The target is the U6 snRNA-associated Sm-like protein LSm8.

Target sequence: MFSLIQLSGTVAVITSDGRMIVGTLKGFDQTINLILDESHERVFSSSQGVEQVVLGLYIVRGDNVAVIGEIDEETDSALDLGNIRAEPLNSVAH

Starting nanobody, numbered sequentially rather than by an antibody scheme: QVQLQESGGGLVQAGGSLRLSCAASGRISDNFVMGWFRQAPGKEREFVAAVLRSLDSSYYADSVKGRFTISRDNAKNTVFLQMNSLKPEDTAVYYCAGGEFVDRLKDSDEYDYWGKGTQVTVSS

Modelled complex:
């Protein structure tokens, strides 16, 4: 069972519909509803660099959370998102 | 349908306090977000504060942080905005807003239900 108590700083959330949302975890509840501050979505494509769409103070609903992870800020800040090409994430299905 | 009704607006001197209430009528879920926006004459409507029923936390615009407190009474589907240390710049019509599918808390376009507004006037 994954514990949110040990997460700090900047997190990345993969939603069930395949979005990647990055932000500061400000709060959560027992059903894994998340509040992210200073958040953005990272939009991947095979033909263009990663687009960052500003979301600000954002709720990710627990039934739409697929993966949560901490971001290593040193590694992440070194990424050149404008040169990354990747296929968009697919929706998570069972 | 959800209807929102604000109360508690009025005239107050700078440095004073005022408490706004907003009651929601109709059926709302635990995911319902309620909050406050305000609009001064000639300005765009701006976010003030919000609370999610299922989360035990409150969120504020920087301009009011430390002075305003949002709270809720889930038994009555009511939110309150306690406004302390009021400034003339806080003068505005205050709107209660609500929605089931609010993801961007500070984005007024995300909220489906709006009260008629209550005037708050802060005199110097």
């Amino acid at each position: 069972m994954f514990s949110l108590i040990q997460l700090s700083g900047t997190v990345a959330v993969i939603t069930s519909d395949g979005r990647m949302i990055v932000g500061t975890l400000k709060g959560f509840d027992q059903t894994i509803n998340l509040i992210l501050d200073e958040s953005h979505e990272r939009v991947f494509s095979s033909s263009q660099g990663v687009e960052q769409v500003v979301l600000g103070l954002y709720i990710v609903r627990g039934d739409n959370v697929a993966v949560i992870g901490e971001i290593d800020e040193e590694t992440d800040s070194a990424l050149d998102l404008g040169n990354i090409r990747a296929e968009p994430l697919n929706s998570v299905a069972h | 349908q959800v209807q929102l009704q604000e109360s508690g607006g009025g005239l107050v001197q700078a440095g004073g306090s005022l408490r706004l209430s907003c009651a929601a009528s109709g059926r709302i879920s635990d995911n319902f977000v309620m909050g406050w926006f305000r609009q001064a004459p000639g300005k765009e409507r701006e976010f003030v504060a919000a609370v999610l029923r299922s989360l035990d936390s409150s969120y504020y615009a920087d301009s009011v942080k430390g002075r305003f407190t949002i709270s809720r009474d889930n038994a009555k589907n009511t939110v309150f905005l306690q406004m302390n240390s009021l400034k003339p710049e806080d003068t505005a019509v205050y709107y209660c807003a609500g929605g089931e599918f609010v993801d961007r808390l500070k984005d007024s376009d995300e909220y489906d239900y709006w009260g008629k507004g209550t005037q708050v006037t802060v005199s110097s």

Every structure and binding effect described here was predicted by computation, not measured.

The first variant had leucine in place of Arg104, a residue in the binder's CDR3 loop that lay against target Tyr58. Compared with the starting design, it was predicted to bind far more weakly. No reliable binding pose emerged, so the cause was uncertain, though leucine lacks both the reach and the charge of arginine.

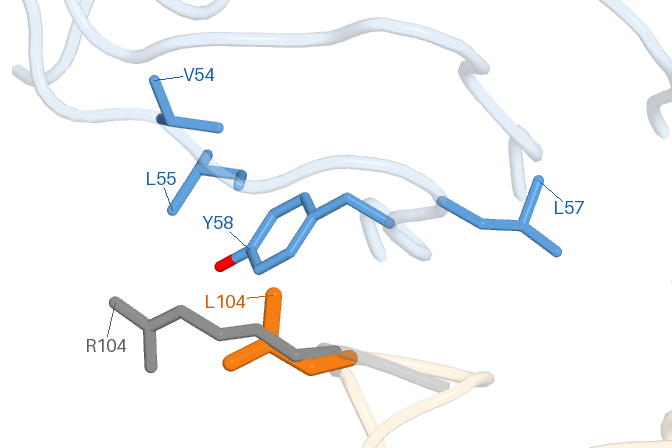
Leucine in place of Arg104 near target Leu57 and Tyr58, with the old side chain gray, the new one orange and the target's residues blue. Each close-up shows one of several predicted models, with close polar atoms joined by dashes; the text counts only contacts that most of the models share.

Next came tyrosine in place of CDR3 Lys106, which rested on target Leu57. The modelled complex held less tightly than that of the starting design. Tyrosine still met Leu57, so the loss may have come from removing a flexible, positively charged side chain.

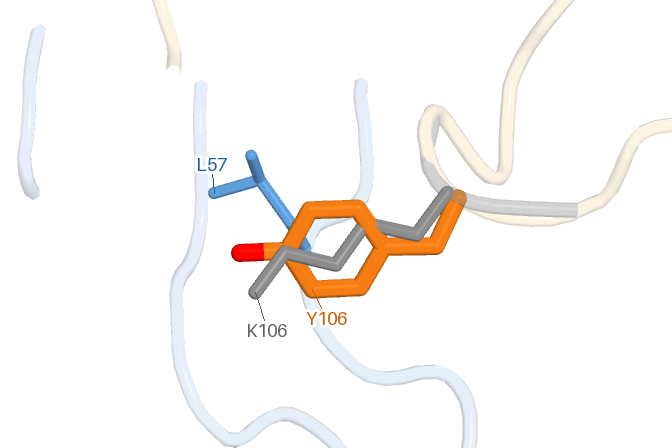
Tyrosine in place of Lys106, with target Leu57.

Alanine was then tried in place of CDR3 Leu105, which made a backbone-to-backbone hydrogen bond with target Leu57 and nestled against Leu57 and Ile59. Predicted binding moved sharply downward, and the binder had no dependable placement. A methyl group was probably too small to cover this hydrophobic patch.

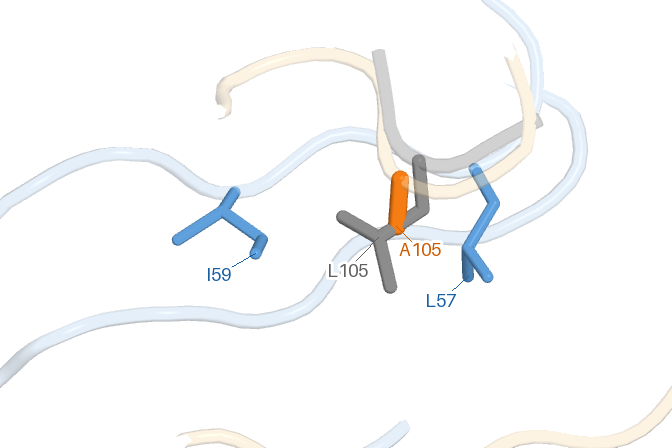
Alanine in place of Leu105, with target Leu57 and Ile59.

Another variant had phenylalanine in place of CDR3 Val102, whose backbone hydrogen-bonded to target Arg61. The change was predicted to be highly detrimental to binding. The complex could not be modelled with confidence. A backbone bond needs no particular side chain, but the large ring may have disturbed the loop that presented it.

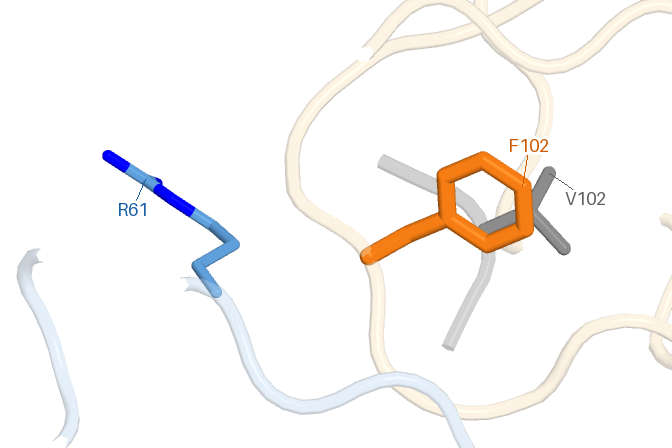
Phenylalanine in place of Val102, with target Arg61.

Arginine was tested in place of Lys106, the CDR3 residue lying on target Leu57. Computed binding surpassed that of the starting design, and this variant became the best design so far. Arginine kept the Leu57 contact and formed a salt bridge with target Asp37, while binder Ser54 gained a hydrogen bond to target Asp29. Since lysine is also positive, the advantage probably lay in the longer reach and broader hydrogen-bonding tip of arginine.

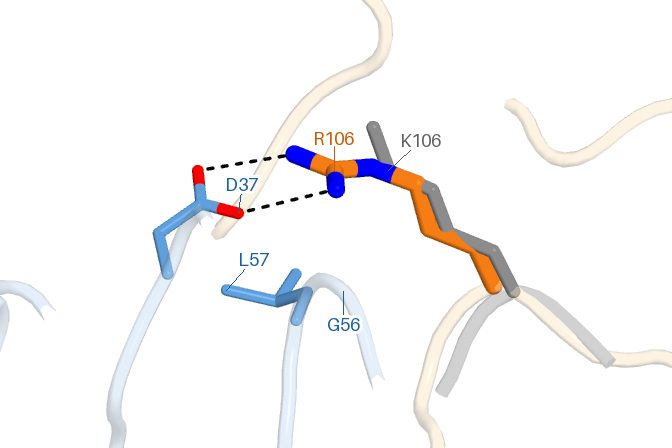
Arginine in place of Lys106, with target Asp37 and Leu57.

On that background, one variant combined phenylalanine in place of Tyr59, histidine in place of Arg104 and leucine in place of Arg106. Tyr59, by CDR2, had touched target Ile35 and Leu57; Arg104 now lay against target Leu55 and Tyr58; and Arg106 bridged to Asp37 while resting on Leu57. The predicted effect on binding was a large reduction. The new residues kept the nonpolar contacts, but the salt bridge vanished and binder Leu52 lost touch with target Ile59. The missing bridge was a plausible contributor, although no single change could be blamed.

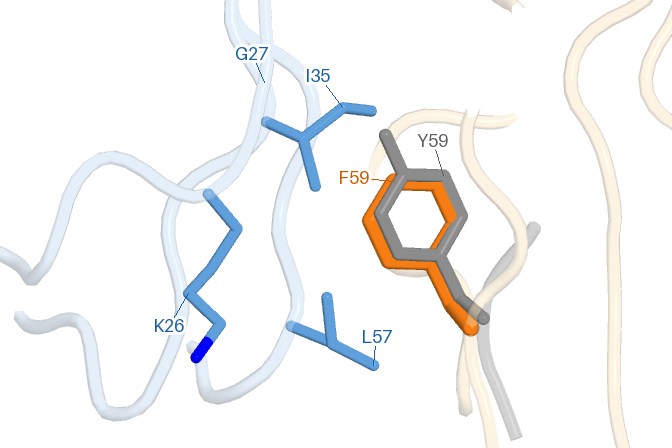
Phenylalanine in place of Tyr59, with target Lys26, Ile35 and Leu57.

In CDR1, aspartate was put in place of Asn31, which had a hydrogen bond to target Arg61 involving the backbone. This variant and the best design so far were predicted to bind about equally, so the change was not kept. Aspartate formed a salt bridge with Arg61, but trading one polar contact for another apparently gained little.

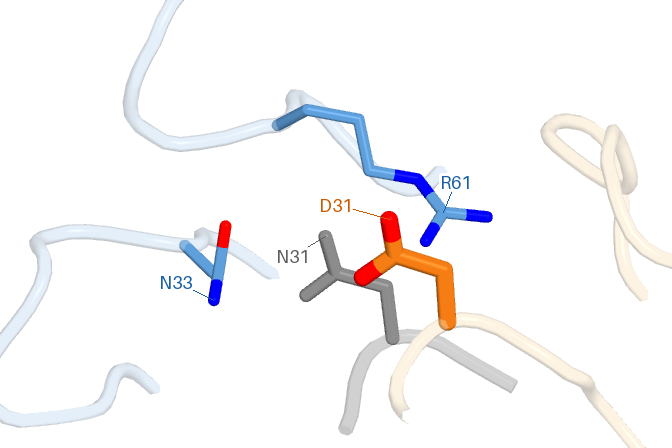
Aspartate in place of Asn31, with target Asn33 and Arg61.

Isoleucine followed in place of Leu105, the residue backbone-bonded to target Leu57 and seated against Leu57 and Ile59. The modelled complex held about as tightly as the best design so far, and leucine stayed. Isoleucine preserved those interactions and also reached target Ile35. Together with the alanine result, this suggested that hydrophobic bulk mattered more here than the exact branching.

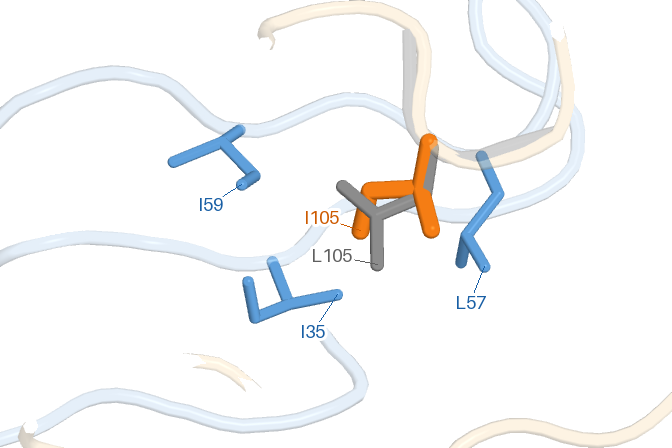
Isoleucine in place of Leu105, with target Ile35, Leu57 and Ile59.

The next change was tyrosine in place of Arg104, which lay along target Leu55 and Tyr58. Predicted binding fell steeply from that of the best design so far. No trustworthy pose was found. An aromatic ring might in principle stack on Tyr58, but it seemed no better a substitute for arginine than leucine had been.

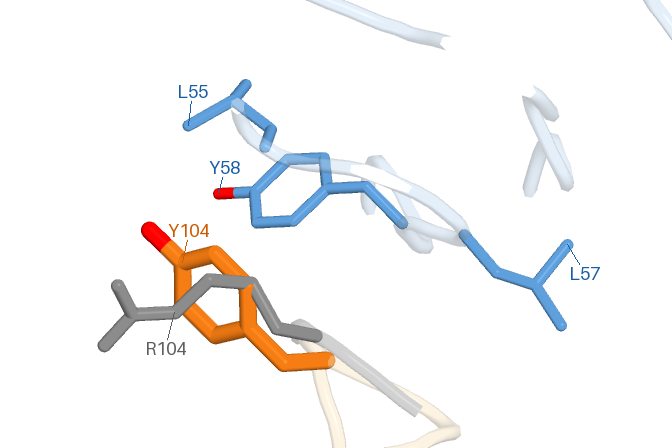
Tyrosine in place of Arg104, with target Leu55 and Tyr58.

Isoleucine was tried in place of Arg106, the partner of target Asp37 and Leu57. The change was expected to harm binding severely. Isoleucine only grazed Leu57, the salt bridge was gone, and binder Leu52 again came away from target Ile59. A short, branched hydrocarbon could not pair with the acid and apparently offered little in return.

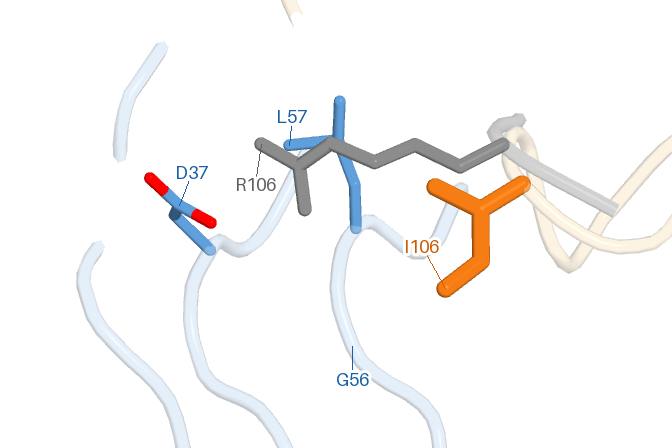
Isoleucine in place of Arg106, with target Asp37 and Leu57.

A further variant carried tryptophan in place of Arg104, beside target Leu55 and Tyr58. Its computed binding trailed far behind that of the best design so far, and its placement on the target was unreliable. Arginine's modest packing did not explain such sensitivity. Its charge or flexibility may have mattered, perhaps by supporting the shape of CDR3.

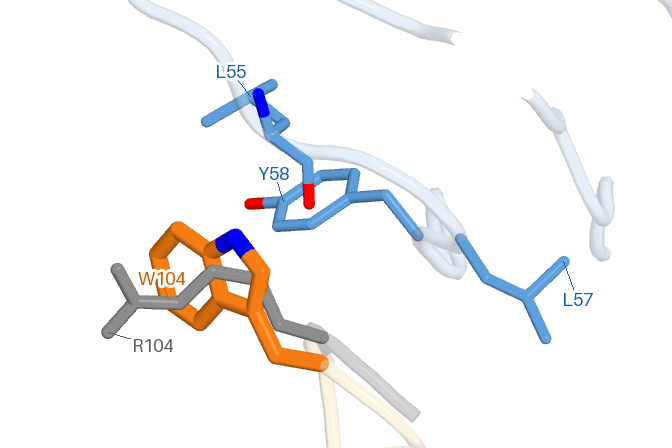
Tryptophan in place of Arg104, with target Leu55 and Tyr58.

Glutamine was then put in place of Arg106, which paired with target Asp37 and leaned on Leu57. The predicted effect was a reduction in binding, though a milder one than with isoleucine. Glutamine hydrogen-bonded to the backbone of target Leu55 and Leu57. These neutral bonds seemed to compensate only partly for the salt bridge.

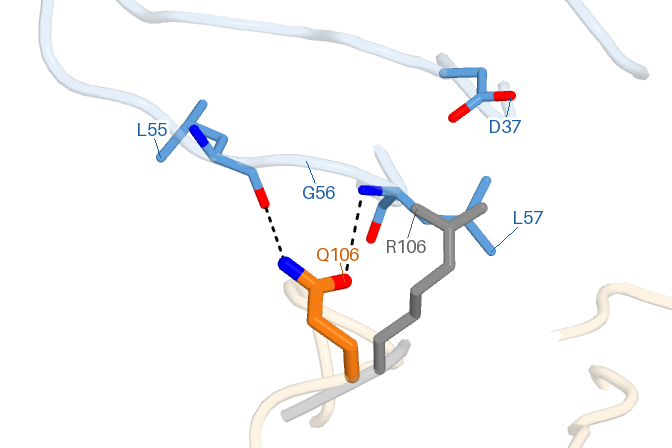
Glutamine in place of Arg106, with target Asp37, Leu55 and Leu57.

One variant brought together asparagine in place of binder Leu55, arginine in place of Phe101 and serine in place of Arg106. Leu55, in CDR2, had covered target Phe28, Asp29 and Ile35; Phe101, in CDR3, had only brushed Arg61; and Arg106 had engaged Asp37 and Leu57. Against the best design so far, the variant was predicted to bind far more weakly.

Asn55 touched and hydrogen-bonded to target Asp29 but gave up Phe28 and Ile35. Arg101 remained marginal, and Ser106 hardly reached Leu57. Binder Phe47 now met target Leu57, while binder Asp62 sat close to the similarly charged target Asp37. Lost hydrophobic cover, the missing salt bridge and charge repulsion could all have contributed.

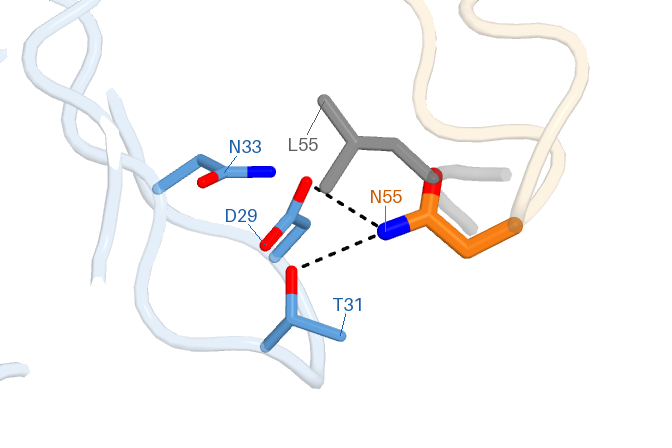
Asparagine in place of binder Leu55, with the old binder laid onto the new pose near target Asp29, Thr31 and Asn33.

Another combination had aspartate in place of Asn31, threonine in place of Ser54 and phenylalanine in place of Asp103. Asn31 had hydrogen-bonded to target Arg61, and Ser54, in CDR2, to Asp29. Asp103, in CDR3, had lain against Tyr58 and shared a backbone hydrogen bond with Ile59. The modelled complex held more tightly than the best design so far, and all three changes were carried forward.

Asp31 kept the hydrogen bond and added packing and a salt bridge with Arg61. Thr54 kept its bond to Asp29 and fitted against that residue, while Phe103 retained the Tyr58 and Ile59 contacts. Because aspartate at position 31 had been neutral alone, the gain probably involved threonine's extra methyl group, the aromatic ring beside Tyr58, or the changes acting together.

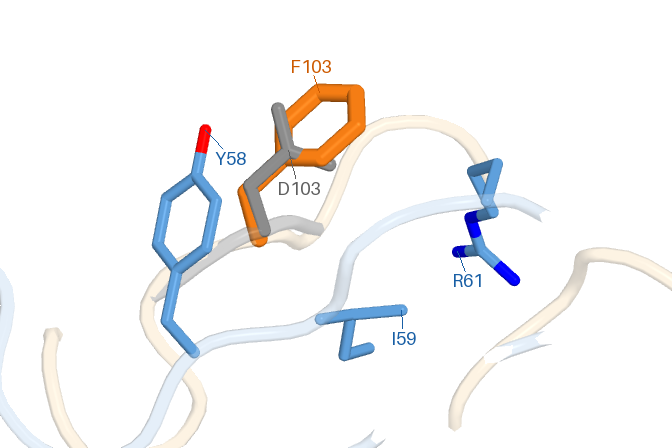
Phenylalanine in place of Asp103, with target Tyr58, Ile59 and Arg61.

Glutamine was next tested in place of binder Ser57, a CDR2 residue that skimmed target Lys26 and Gly27. Predicted binding moved neither up nor down to any real extent, and serine was retained. Glutamine reached the backbone of Lys26 with a hydrogen bond, which at the edge of the site may have been worth little more than a bond to water.

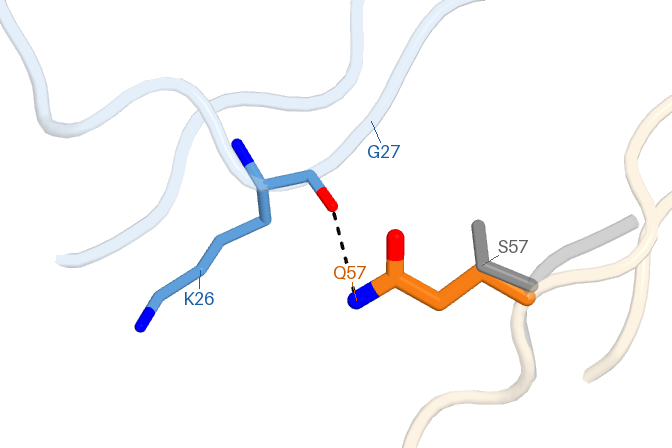
Glutamine in place of binder Ser57, with target Lys26 and Gly27.

Isoleucine was put in place of binder Leu55, which sat on target Phe28, Asp29 and Ile35. The change was predicted to benefit binding, and the variant became the best design so far. Isoleucine kept those contacts and extended them to target Gly27 and Asn33. With size and hydrophobicity unchanged, branching nearer the backbone probably fitted this surface more closely.

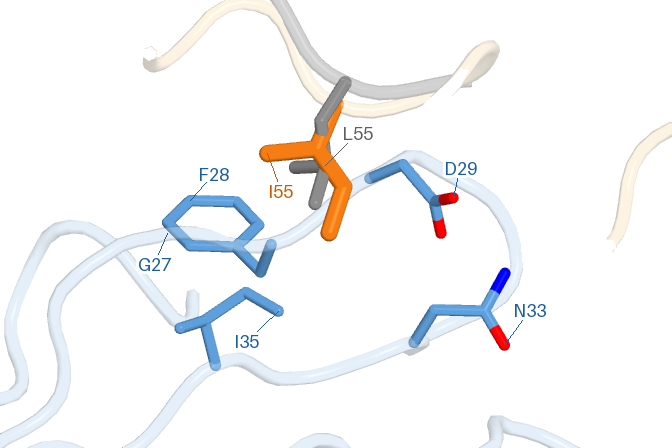
Isoleucine in place of binder Leu55, with target Gly27, Phe28, Asp29, Asn33 and Ile35.

Isoleucine was also tried in place of Phe103, which lay on target Tyr58 and was backbone-bonded to Ile59. Computed binding trailed that of the best design so far. Both contacts persisted, so their mere presence did not explain the difference. A flat ring may have matched Tyr58 better than a branched aliphatic group.

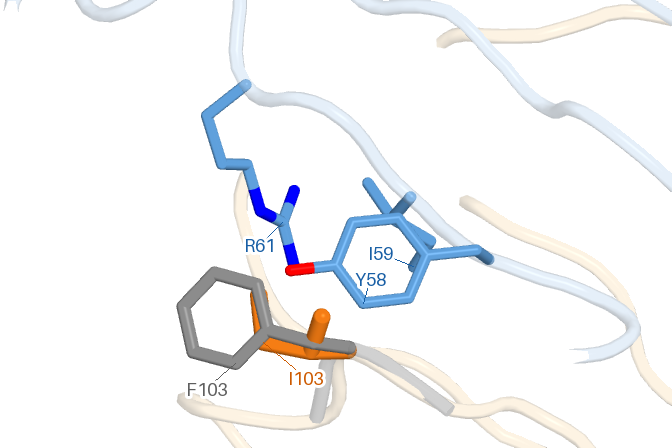
Isoleucine in place of Phe103, with target Tyr58, Ile59 and Arg61.

Aspartate was then put in place of CDR3 Glu100, which had only fleeting contact with target Arg61. The predicted effect on binding was neutral, and glutamate stayed. Aspartate was equally peripheral, so shortening the side chain while keeping its charge probably altered little.

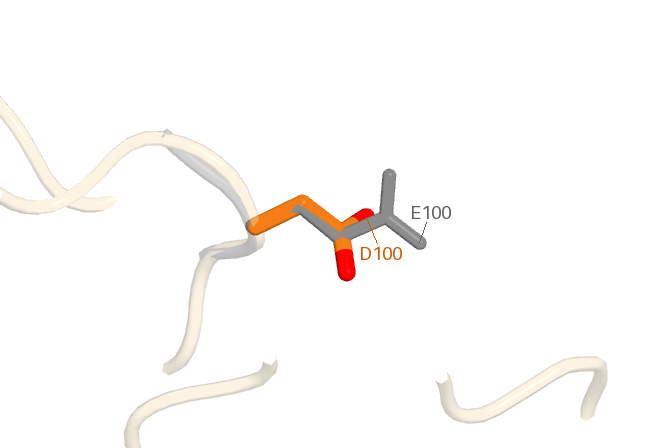
Aspartate in place of Glu100, with no target residue close enough to be drawn.

Threonine was tested in place of binder Asp31, which held target Arg61 through packing, a backbone hydrogen bond and a salt bridge. Relative to the best design so far, the variant was predicted to bind far more weakly. Threonine made no lasting contact with the target. As uncharged asparagine had earlier matched aspartate, the likely problem was the loss of Arg61 contact altogether rather than charge alone.

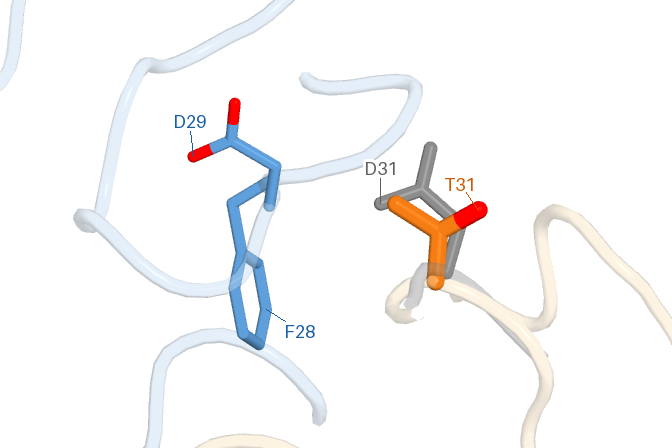
Threonine in place of binder Asp31, with the old binder laid onto the new pose near target Phe28 and Asp29.

The best design overall carried Asp31, Thr54, Ile55, Phe103 and Arg106. It was predicted to bind far better than the starting nanobody, with a confidently modelled interface.

Final sequence: QVQLQESGGGLVQAGGSLRLSCAASGRISDDFVMGWFRQAPGKEREFVAAVLRTIDSSYYADSVKGRFTISRDNAKNTVFLQMNSLKPEDTAVYYCAGGEFVFRLRDSDEYDYWGKGTQVTVSS

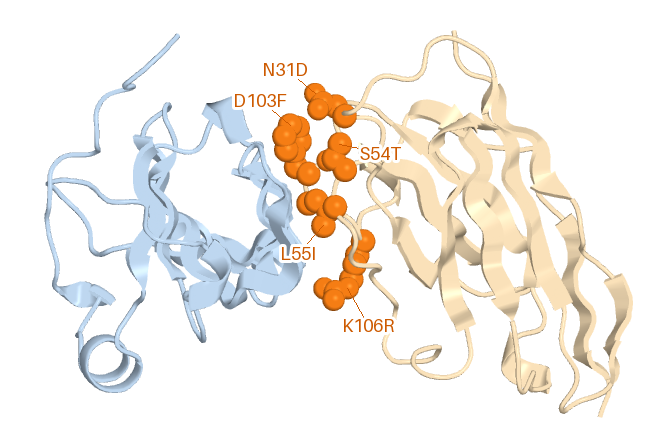
The whole final complex, with the target pale blue, the binder pale orange and the side chains that differ from the start as orange spheres.

The predictions favored a binder that pairs its CDR3 backbone with target Leu57 and Ile59, through binder positions 105 and 103, and covers the neighboring hydrophobic surface. Position 105 needed leucine or isoleucine, and position 103 preferred phenylalanine to isoleucine beside target Tyr58. Position 55 did best with isoleucine over target Phe28 and Ile35, alongside binder Leu52 and Tyr59, which also covered Ile35. Around this core, the models favored arginine at 106 for target Asp37, aspartate or asparagine at 31 for Arg61, and a small hydroxyl-bearing residue at 54 for Asp29.

The predictions argued against replacing Arg104 with leucine or an aromatic residue, putting an uncharged residue at 106, shrinking 105 to alanine, enlarging 102 to phenylalanine or using threonine at 31. The changes tried at the peripheral binder positions 57 and 100 made no appreciable difference, and an added contact did not by itself mean tighter predicted binding.